# Side-chain changes in a minibinder against a Cyclobacterium sigma-24 subunit

The target was the RNA polymerase sigma-24 subunit (ECF subfamily) from Cyclobacterium.

Target sequence: MKTKEFKERVISMSDRLYPMVSRMLGNAANAEDAIQEIMIKLWERRRQIKNHPNLPAFIFLTARNYCLDVIKKKKPPEDQYDAKTQLLASEPEHDSYEWQELKRNIAEVLEGLPEQQKEVMIMRDLDGMEFIEIAELTKLRVDHIRVLLSRARQQVAKELQKTYSYGKGDI

Starting binder sequence: MAFFFRFPRNKEDQERFLEEAIEYLKTSGDPQAALYFMAVYLLQNGMPLREVLEIAEEFSRLLEEEEEE

A model of the two together, with the target as the first chain:
């Protein structure tokens, strides 16, 4: 894969990777640096990946694995557990109390989902992956992914309703 | 039942839905319940969570404008 083709097929995905990388690493500055490192790794393999049948999925997988390695190296001791605060990492002091509380509760509900439902919802609804890319990473059929996603969205809605059910409407 | 049962399919209808939801929920007097109610409806109608969060964030800013100016 030559430089022009690499820019058009691989580097062009930087904006698509940003939601996942920013979420996994916890801030924008780390995400920009990580995307640069991911692009270097993909460039080194550009000849092997040229004919990959699902190149976008491979790029997402490469990016996710990079982020997991970064997290593993920086993971605090086991007595400092803080994983759930990263799912919706955007809590600036400018946000309203109501908005901050909703974000926190959604993150808690997401952590409590069955693993496959949580994984699919994060990949689709937060990270912006397409179904065929999710299928490649999870080894699930697209039909199954659609069912899991529908269940995940309904479960999040149900749990939010329990958390703040004041009888303001029928849900 | 609230008038925003129907999930908007296009951006113009989504903006109108948001405006109507804000008007309705202001009369309830509970902005936190309004945010949760809106998020629940949007999720139940199949809106991706990131879009739900974007709409909720915009709604929360509009509520602050009413309170703080």
């Amino acid at each position: 894969m030559k430089t022009k083709e690499f820019k058009e097929r691989v580097i062009s995905m930087s904006d698509r990777l940003y939601p996942m990388v920013s979420r996994m690493l916890g801030n924008a500055a780390n995400a920009e640096d990580a995307i640069q490192e991911i692009m270097i790794k993909l460039w080194e393999r550009r000849r092997q990946i040229k004919n990959h049948p699902n190149l976008p999925a491979f790029i997402f997988l490469t990016a996710r694995n990079y982020c997991l390695d970064v997290i593993k190296k920086k993971k605090p001791p086991e007595d400092q557990y803080d994983a759930k605060t990263q799912l919706l990492a955007s809590e600036p002091e400018h946000d309203s109390y109501e908005w901050q509380e909703l974000k926190r509760n959604i993150a808690e509900v997401l952590e409590g989902l069955p693993e496959q439902q949580k994984e699919v919802m994060i990949m689709r609804d937060l990270d912006g992956m397409e179904f065929i890319e999710i299928a490649e990473l999870t080894k699930l059929r697209v039909d199954h992914i659609r069912v899991l996603l529908s269940r995940a969205r309904q479960q999040v809605a149900k749990e939010l309703q329990k958390t703040y059910s004041y009888g303001k409407g029928d849900i | 039942m609230a008038f925003f049962f129907r999930f908007p399919r296009n951006k113009e209808d989504q903006e109108r839905f948001l405006e109507e939801a804000i008007e309705y929920l202001k009369t309830s007097g509970d902005p936190q319940a309004a945010l949760y109610f809106m998020a629940v409806y949007l999720l139940q109608n199949g809106m991706p969570l990131r879009e739900v969060l974007e709409i909720a964030e915009e709604f929360s800013r509009l509520l602050e404008e009413e309170e703080e100016e």

All structures and outcomes described here were predicted by computation, and none was measured.

## Design 1: Q32I and Y36F

With Q32I and Y36F, predicted binding was on par with the reference, initially the starting binder. In binder helix 2, Q32 had hydrogen-bonded to target E101, and Y36 to target N105. The nonpolar replacements lost these bonds, but I32 reached target Y97 and F36 lay against E101 and N105, so packing may have compensated. Neither change was kept.

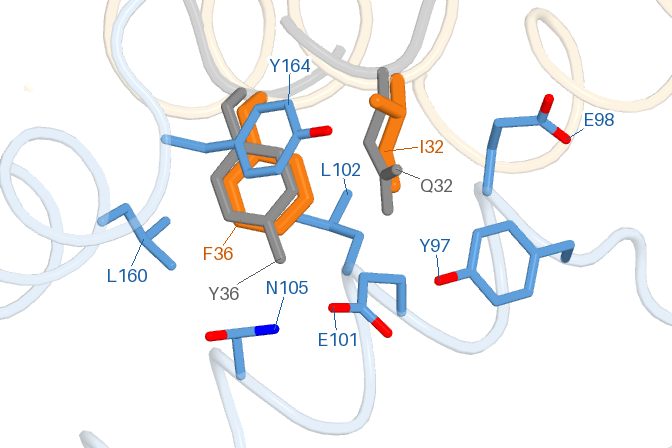
Q32I and Y36F near target Y97, E101, N105 and Y164, with old side chains gray, new ones orange and target residues blue. Each close-up shows one of several predicted models, with close polar atoms joined by dashes; the description keeps to bonds found in a majority of the models.

## Design 2: L35F and G46F

Binding after L35F and G46F was predicted to be much weaker. Binder position 35 shifted from target E98 to W99 and L102. In the following loop, F46 retained glycine's backbone hydrogen bond to target R153, but binder Q44 lost its bond to target Q154. Either bulky ring could have disturbed the fit, and both were discarded.

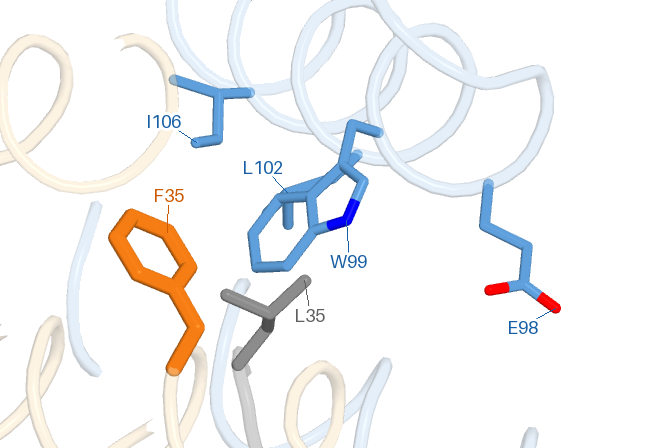
L35F beside target E98, W99, L102 and I106.

## Design 3: F5V and E64Q

Predicted affinity after F5V and E64Q was essentially unchanged. Binder loop position 5 had no stable target contact in either form. In helix 3, Q64 rested against target S96 as E64 had, suggesting that this contact needed no charge. The reference stayed the same.

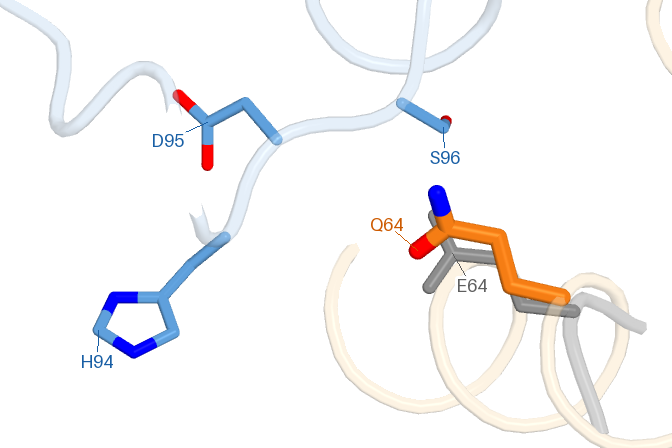
E64Q beside target H94, D95 and S96.

## Design 4: Q44E, L49E and R50W

The binder bearing Q44E, L49E and R50W fell far below the reference in the predictions and was dropped. It could not be placed reliably on the target, leaving its contacts unknown. Binder L49, in helix 3, had nestled against target I106, L110, M121 and L126. Burying a carboxylate among these hydrophobic residues would plausibly be costly, although L49E was not tested alone.

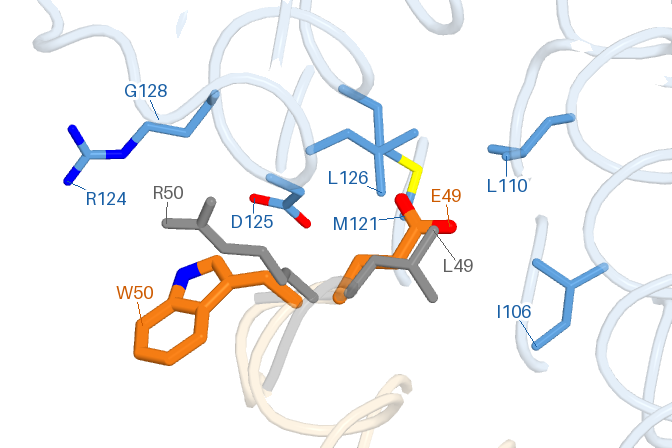
L49E and R50W superimposed on the earlier design's pose, near target I106, M121, D125 and L126.

## Design 5: P31A, Q32R and A33R

Against the target, the form with P31A, Q32R and A33R was predicted to perform better than the reference. In helix 2, R32 replaced glutamine's hydrogen bond to target E101 with a salt bridge. A31 made no persistent contact, and R33 only grazed target Y164, K168 and G169. Binder Y36 and S60 gained hydrogen bonds to target E101 and S96, respectively. A positive charge probably suited the acidic target pair E98 and E101, though no change was isolated. All three entered the new reference.

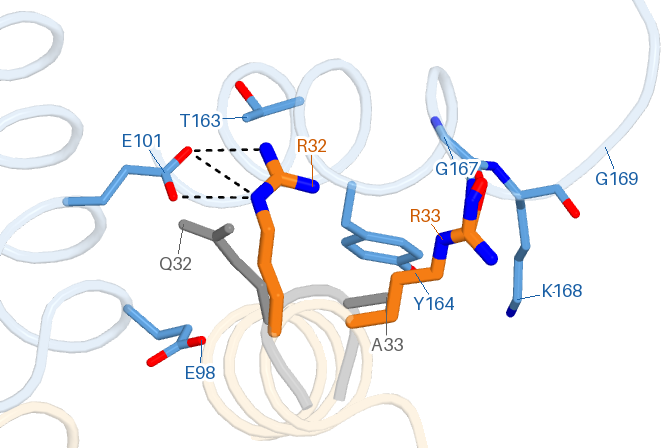
Q32R and A33R near target E98, E101, Y164 and K168.

## Design 6: V40I and S60D

With V40I and S60D, the modelled binding was tighter than that of the reference. Binder I40 stayed against target L160 and Q161 but gave up A157 and Y164. D60, in helix 3, kept serine's hydrogen bond to target S96 and added one to its backbone, despite the nearby negative charge of target D95. Binder R32 also bonded to the backbone of target Y164. These bonds may have outweighed the lost packing, and both changes were carried forward.

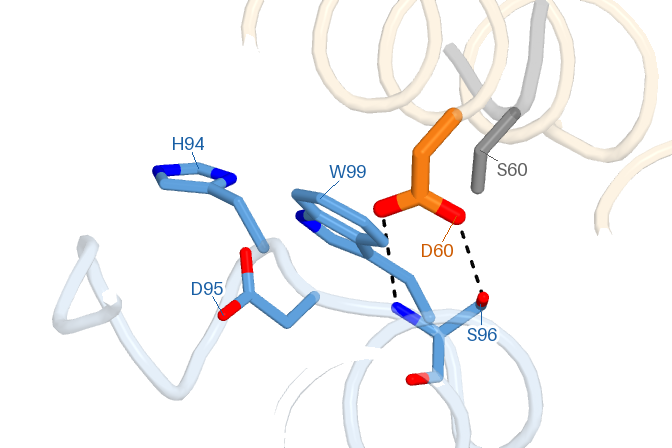
S60D beside target H94, D95, S96 and W99.

## Design 7: M47I and E64D

Predicted binding after M47I and E64D was weaker. Binder loop residue 47 was marginal to the interface in both forms, brushing target R153. E64 had lain against target H94, which the shorter D64 scarcely reached. Lost reach was a possible cause, as was the branched isoleucine in the loop. Neither change was retained.

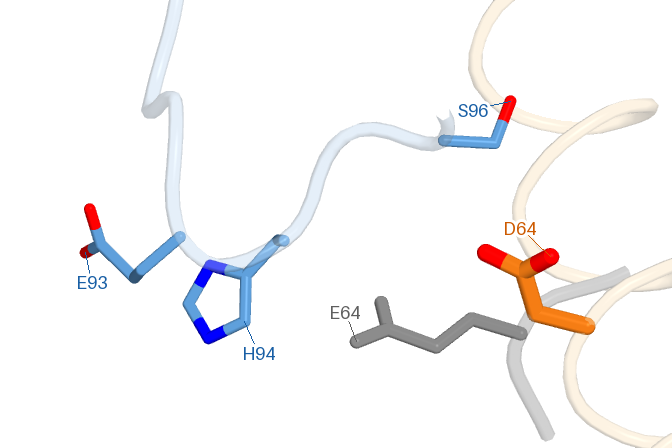
E64D near target E93, H94 and S96.

## Design 8: L35V and E57R

Computed affinity after L35V and E57R was reduced. Binder R57, in helix 3, formed salt bridges with target E91 and D95. However, the smaller V35 lost leucine's packing against target E98 and W99, and binder R32 lost contacts with target E98 and Y164. The new charge pairs apparently could not offset a looser helix 2, and the reference stood.

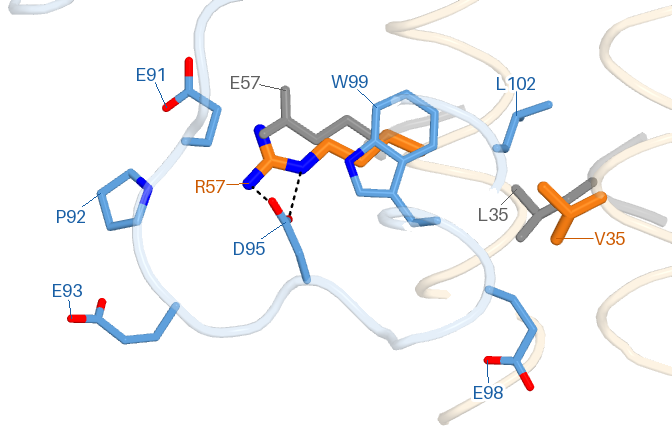
L35V and E57R with target E91, D95, E98 and W99.

## Design 9: Y36R and E57A

The binder bearing Y36R and E57A was predicted to underperform the reference. Binder Y36 had bonded to target E101 and N105 while its ring met L102 and L160. R36 engaged only target T163 and Y164, and binder R32 lost its salt bridge. Because A57 still contacted target W99, the missing tyrosine seemed the likelier cause. Both changes were set aside.

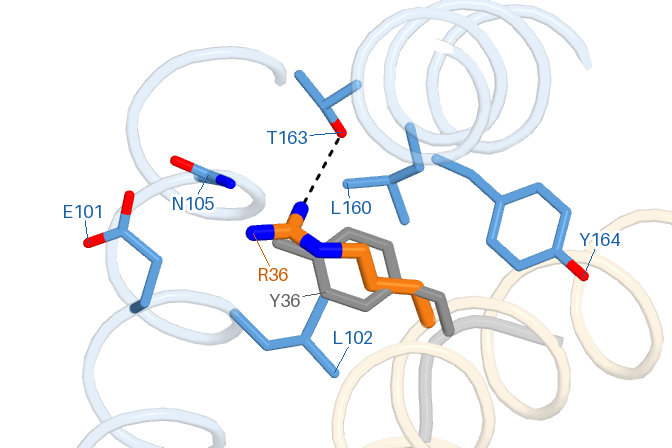
Y36R among target E101, L102, N105, T163 and Y164.

## Design 10: L49Y and E57T

Against the target, the form with L49Y and E57T fared far worse than the reference in the predictions and was not kept. Binder Y49 preserved leucine's contacts and added target L87, while T57 hydrogen-bonded to target W99. Farther away, binder R32 and R33 lost hydrogen bonds to target T163 and Y164, respectively. Tyrosine may have fitted the hydrophobic patch poorly, but the contacts did not explain so large a decline.

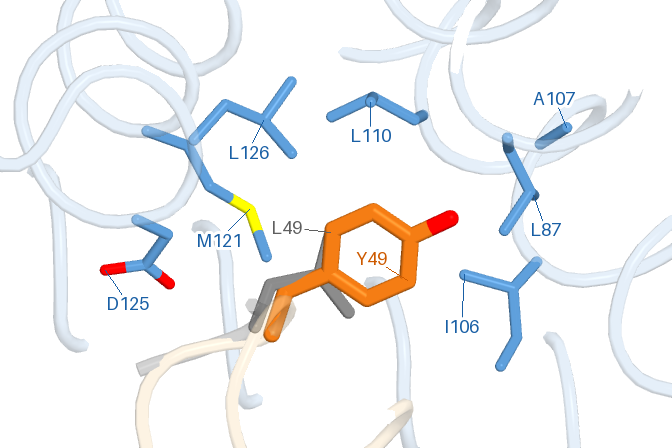
L49Y among target L87, I106, M121, D125 and L126.

## Design 11: L35D and L53A

With L35D and L53A, the binder was expected to bind far more loosely than the reference. Both leucines had flanked target W99. D35 left target E98 and W99 for L102, while A53 touched W99 and target L88 with a much smaller side chain. Reduced hydrophobic cover and a negative charge near E98 were plausible causes. The changes were discarded.

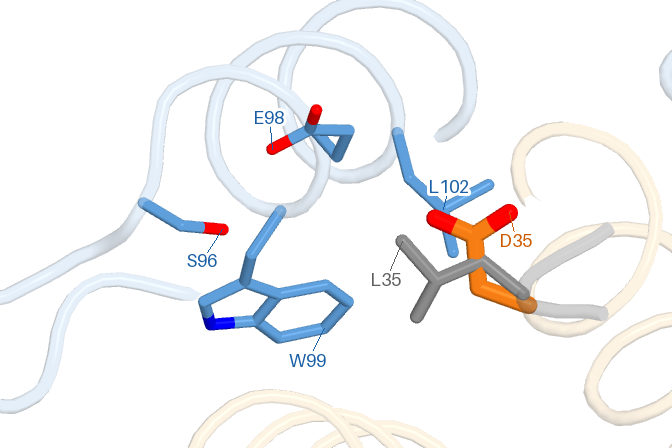
L35D near target S96, E98, W99 and L102.

## Design 12: R32L and A56E

Binding after R32L and A56E was computed to be much weaker, and no reliable bound arrangement emerged. Leucine could not reproduce the salt bridge from binder R32 to target E101, and glutamate put bulk and charge where binder A56 had met target W99. Since a nonpolar residue at position 32 was tolerated in design 1, A56E was the stronger suspect. Neither was kept.

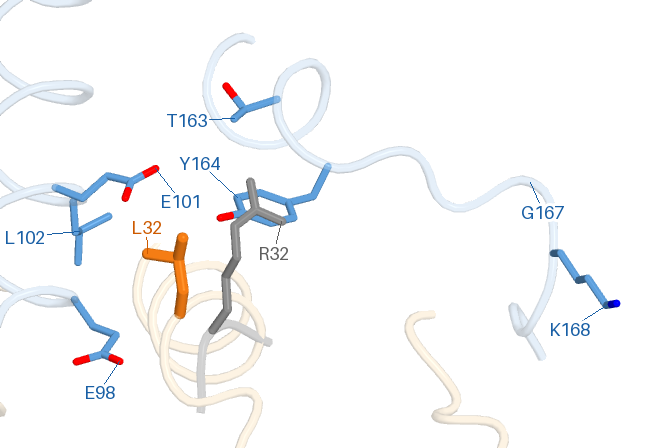
R32L with target E98, E101, T163 and Y164.

## Design 13: Q44E and E64V

Predicted affinity after Q44E and E64V was about the same, and the reference remained. Binder E44, at the end of helix 2, preserved the backbone hydrogen bond to target Q154 and the packing against A157. V64 only skimmed target H94. This tolerance suggested that L49E or R50W had driven the decline in design 4, and that weaker H94 contact alone did not explain design 7.

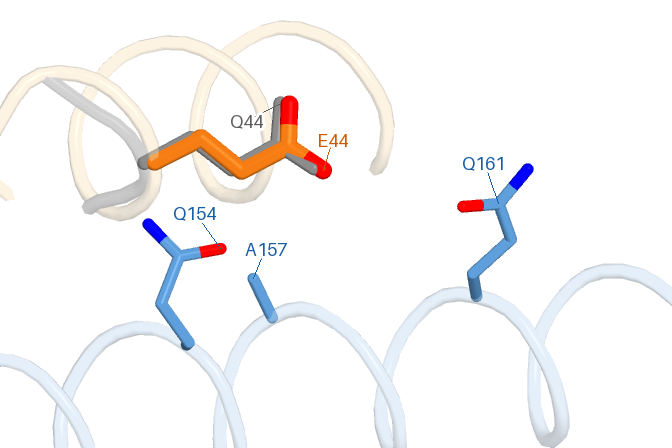
Q44E beside target Q154, A157 and Q161.

## Design 14: D60A and L63I

The binder bearing D60A and L63I was predicted to perform like the reference and was not adopted. Binder A60 lost the hydrogen bonds to target S96 but still met W99, while position 63 in helix 3 made no lasting contact. Relief of repulsion from target D95 may have balanced the lost bonds.

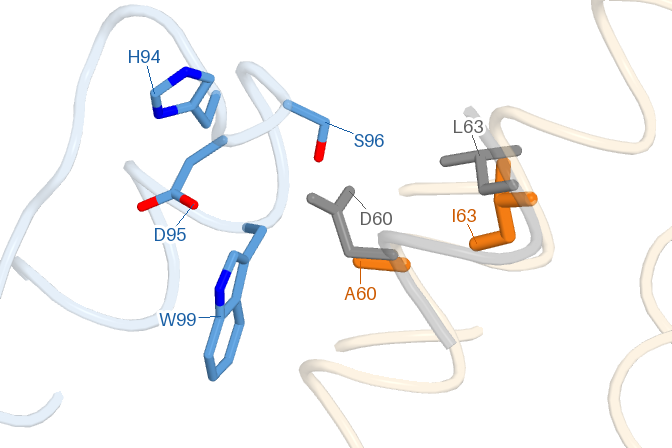
D60A and L63I with target H94, D95, S96 and W99.

## Design 15: P48F and E64D

Against the target, the form with P48F and E64D was computed to perform worse than the reference. Binder loop residue F48 kept proline's contact with target D125 and added R124, but binder L43 lost target A157, and D64 again hardly reached target H94. Loss of proline's rigidity, or the aspartate shared with design 7, could have been responsible. Both changes were dropped.

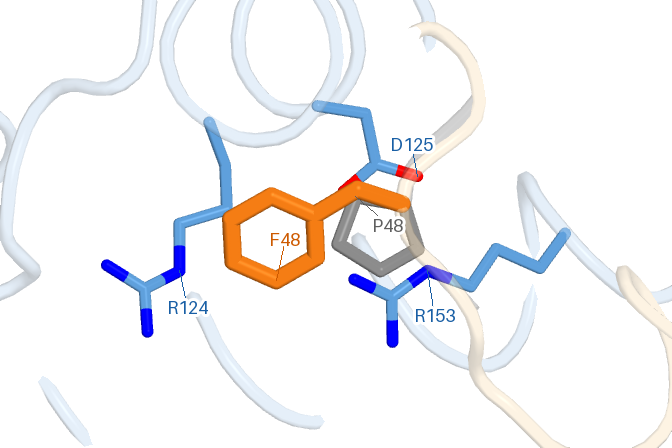
P48F near target R124, D125 and R153.

## Design 16: L63I and E67R

With L63I and E67R, predicted binding was tighter than that of the reference. Near the end of helix 3, binder E67 had made no stable contact, whereas R67 formed a salt bridge with target E98. Binder E64 moved from target H94 to S96. I63 still lacked a regular partner and had brought no gain alongside D60A, so the new charge pair was the likelier explanation. Both changes were kept.

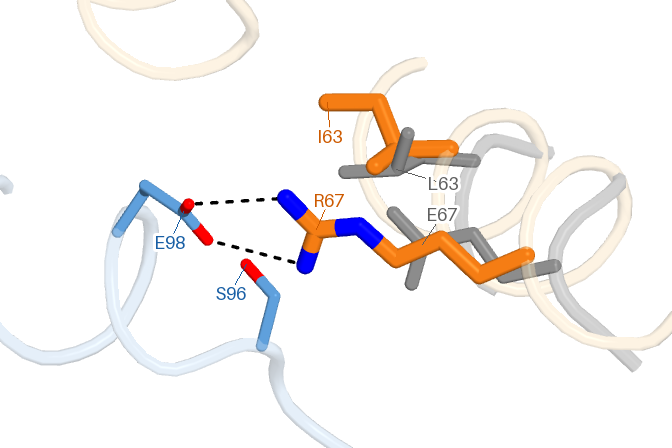
L63I and E67R with target S96 and E98.

## The final binder

Design 16 was the best overall and was predicted to bind far better than the start. It carried P31A, Q32R, A33R, V40I, S60D, L63I and E67R.

Final binder sequence: MAFFFRFPRNKEDQERFLEEAIEYLKTSGDARRALYFMAIYLLQNGMPLREVLEIAEEFDRLIEEEREE

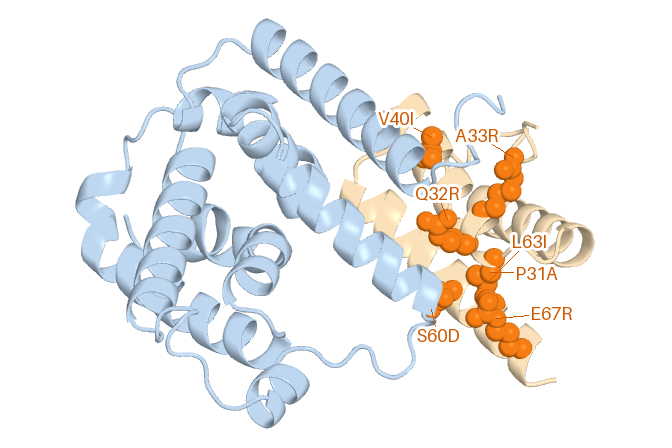
The whole final complex, with the target pale blue, the binder pale orange and side chains differing from the start as orange spheres.

## What the predictions favored

The predictions favored a hydrophobic core bordered by positive charge, although changes always came in groups and individual roles were inferred. Binder L49 met target I106, M121 and L126; L35, L53 and the small A56 surrounded target W99; and I40 and L43 lay along the target helix spanning V156 to Q161. Position 36 suited an aromatic ring, and arginines at 32 and 67 paired with target E101 and E98. Backbone hydrogen bonds linked binder residues 44, 46, 49 and 50 to target Q154, R153 and D125.

Binder position 60 accepted aspartate or alanine, and position 64 tolerated glutamine or valine, though both designs with aspartate there declined. The predictions disfavored designs that replaced L35 or L49, put charge at 36 or 56, or placed phenylalanine at loop positions 46 or 48. Added salt bridges accompanied gains only when the hydrophobic core was preserved.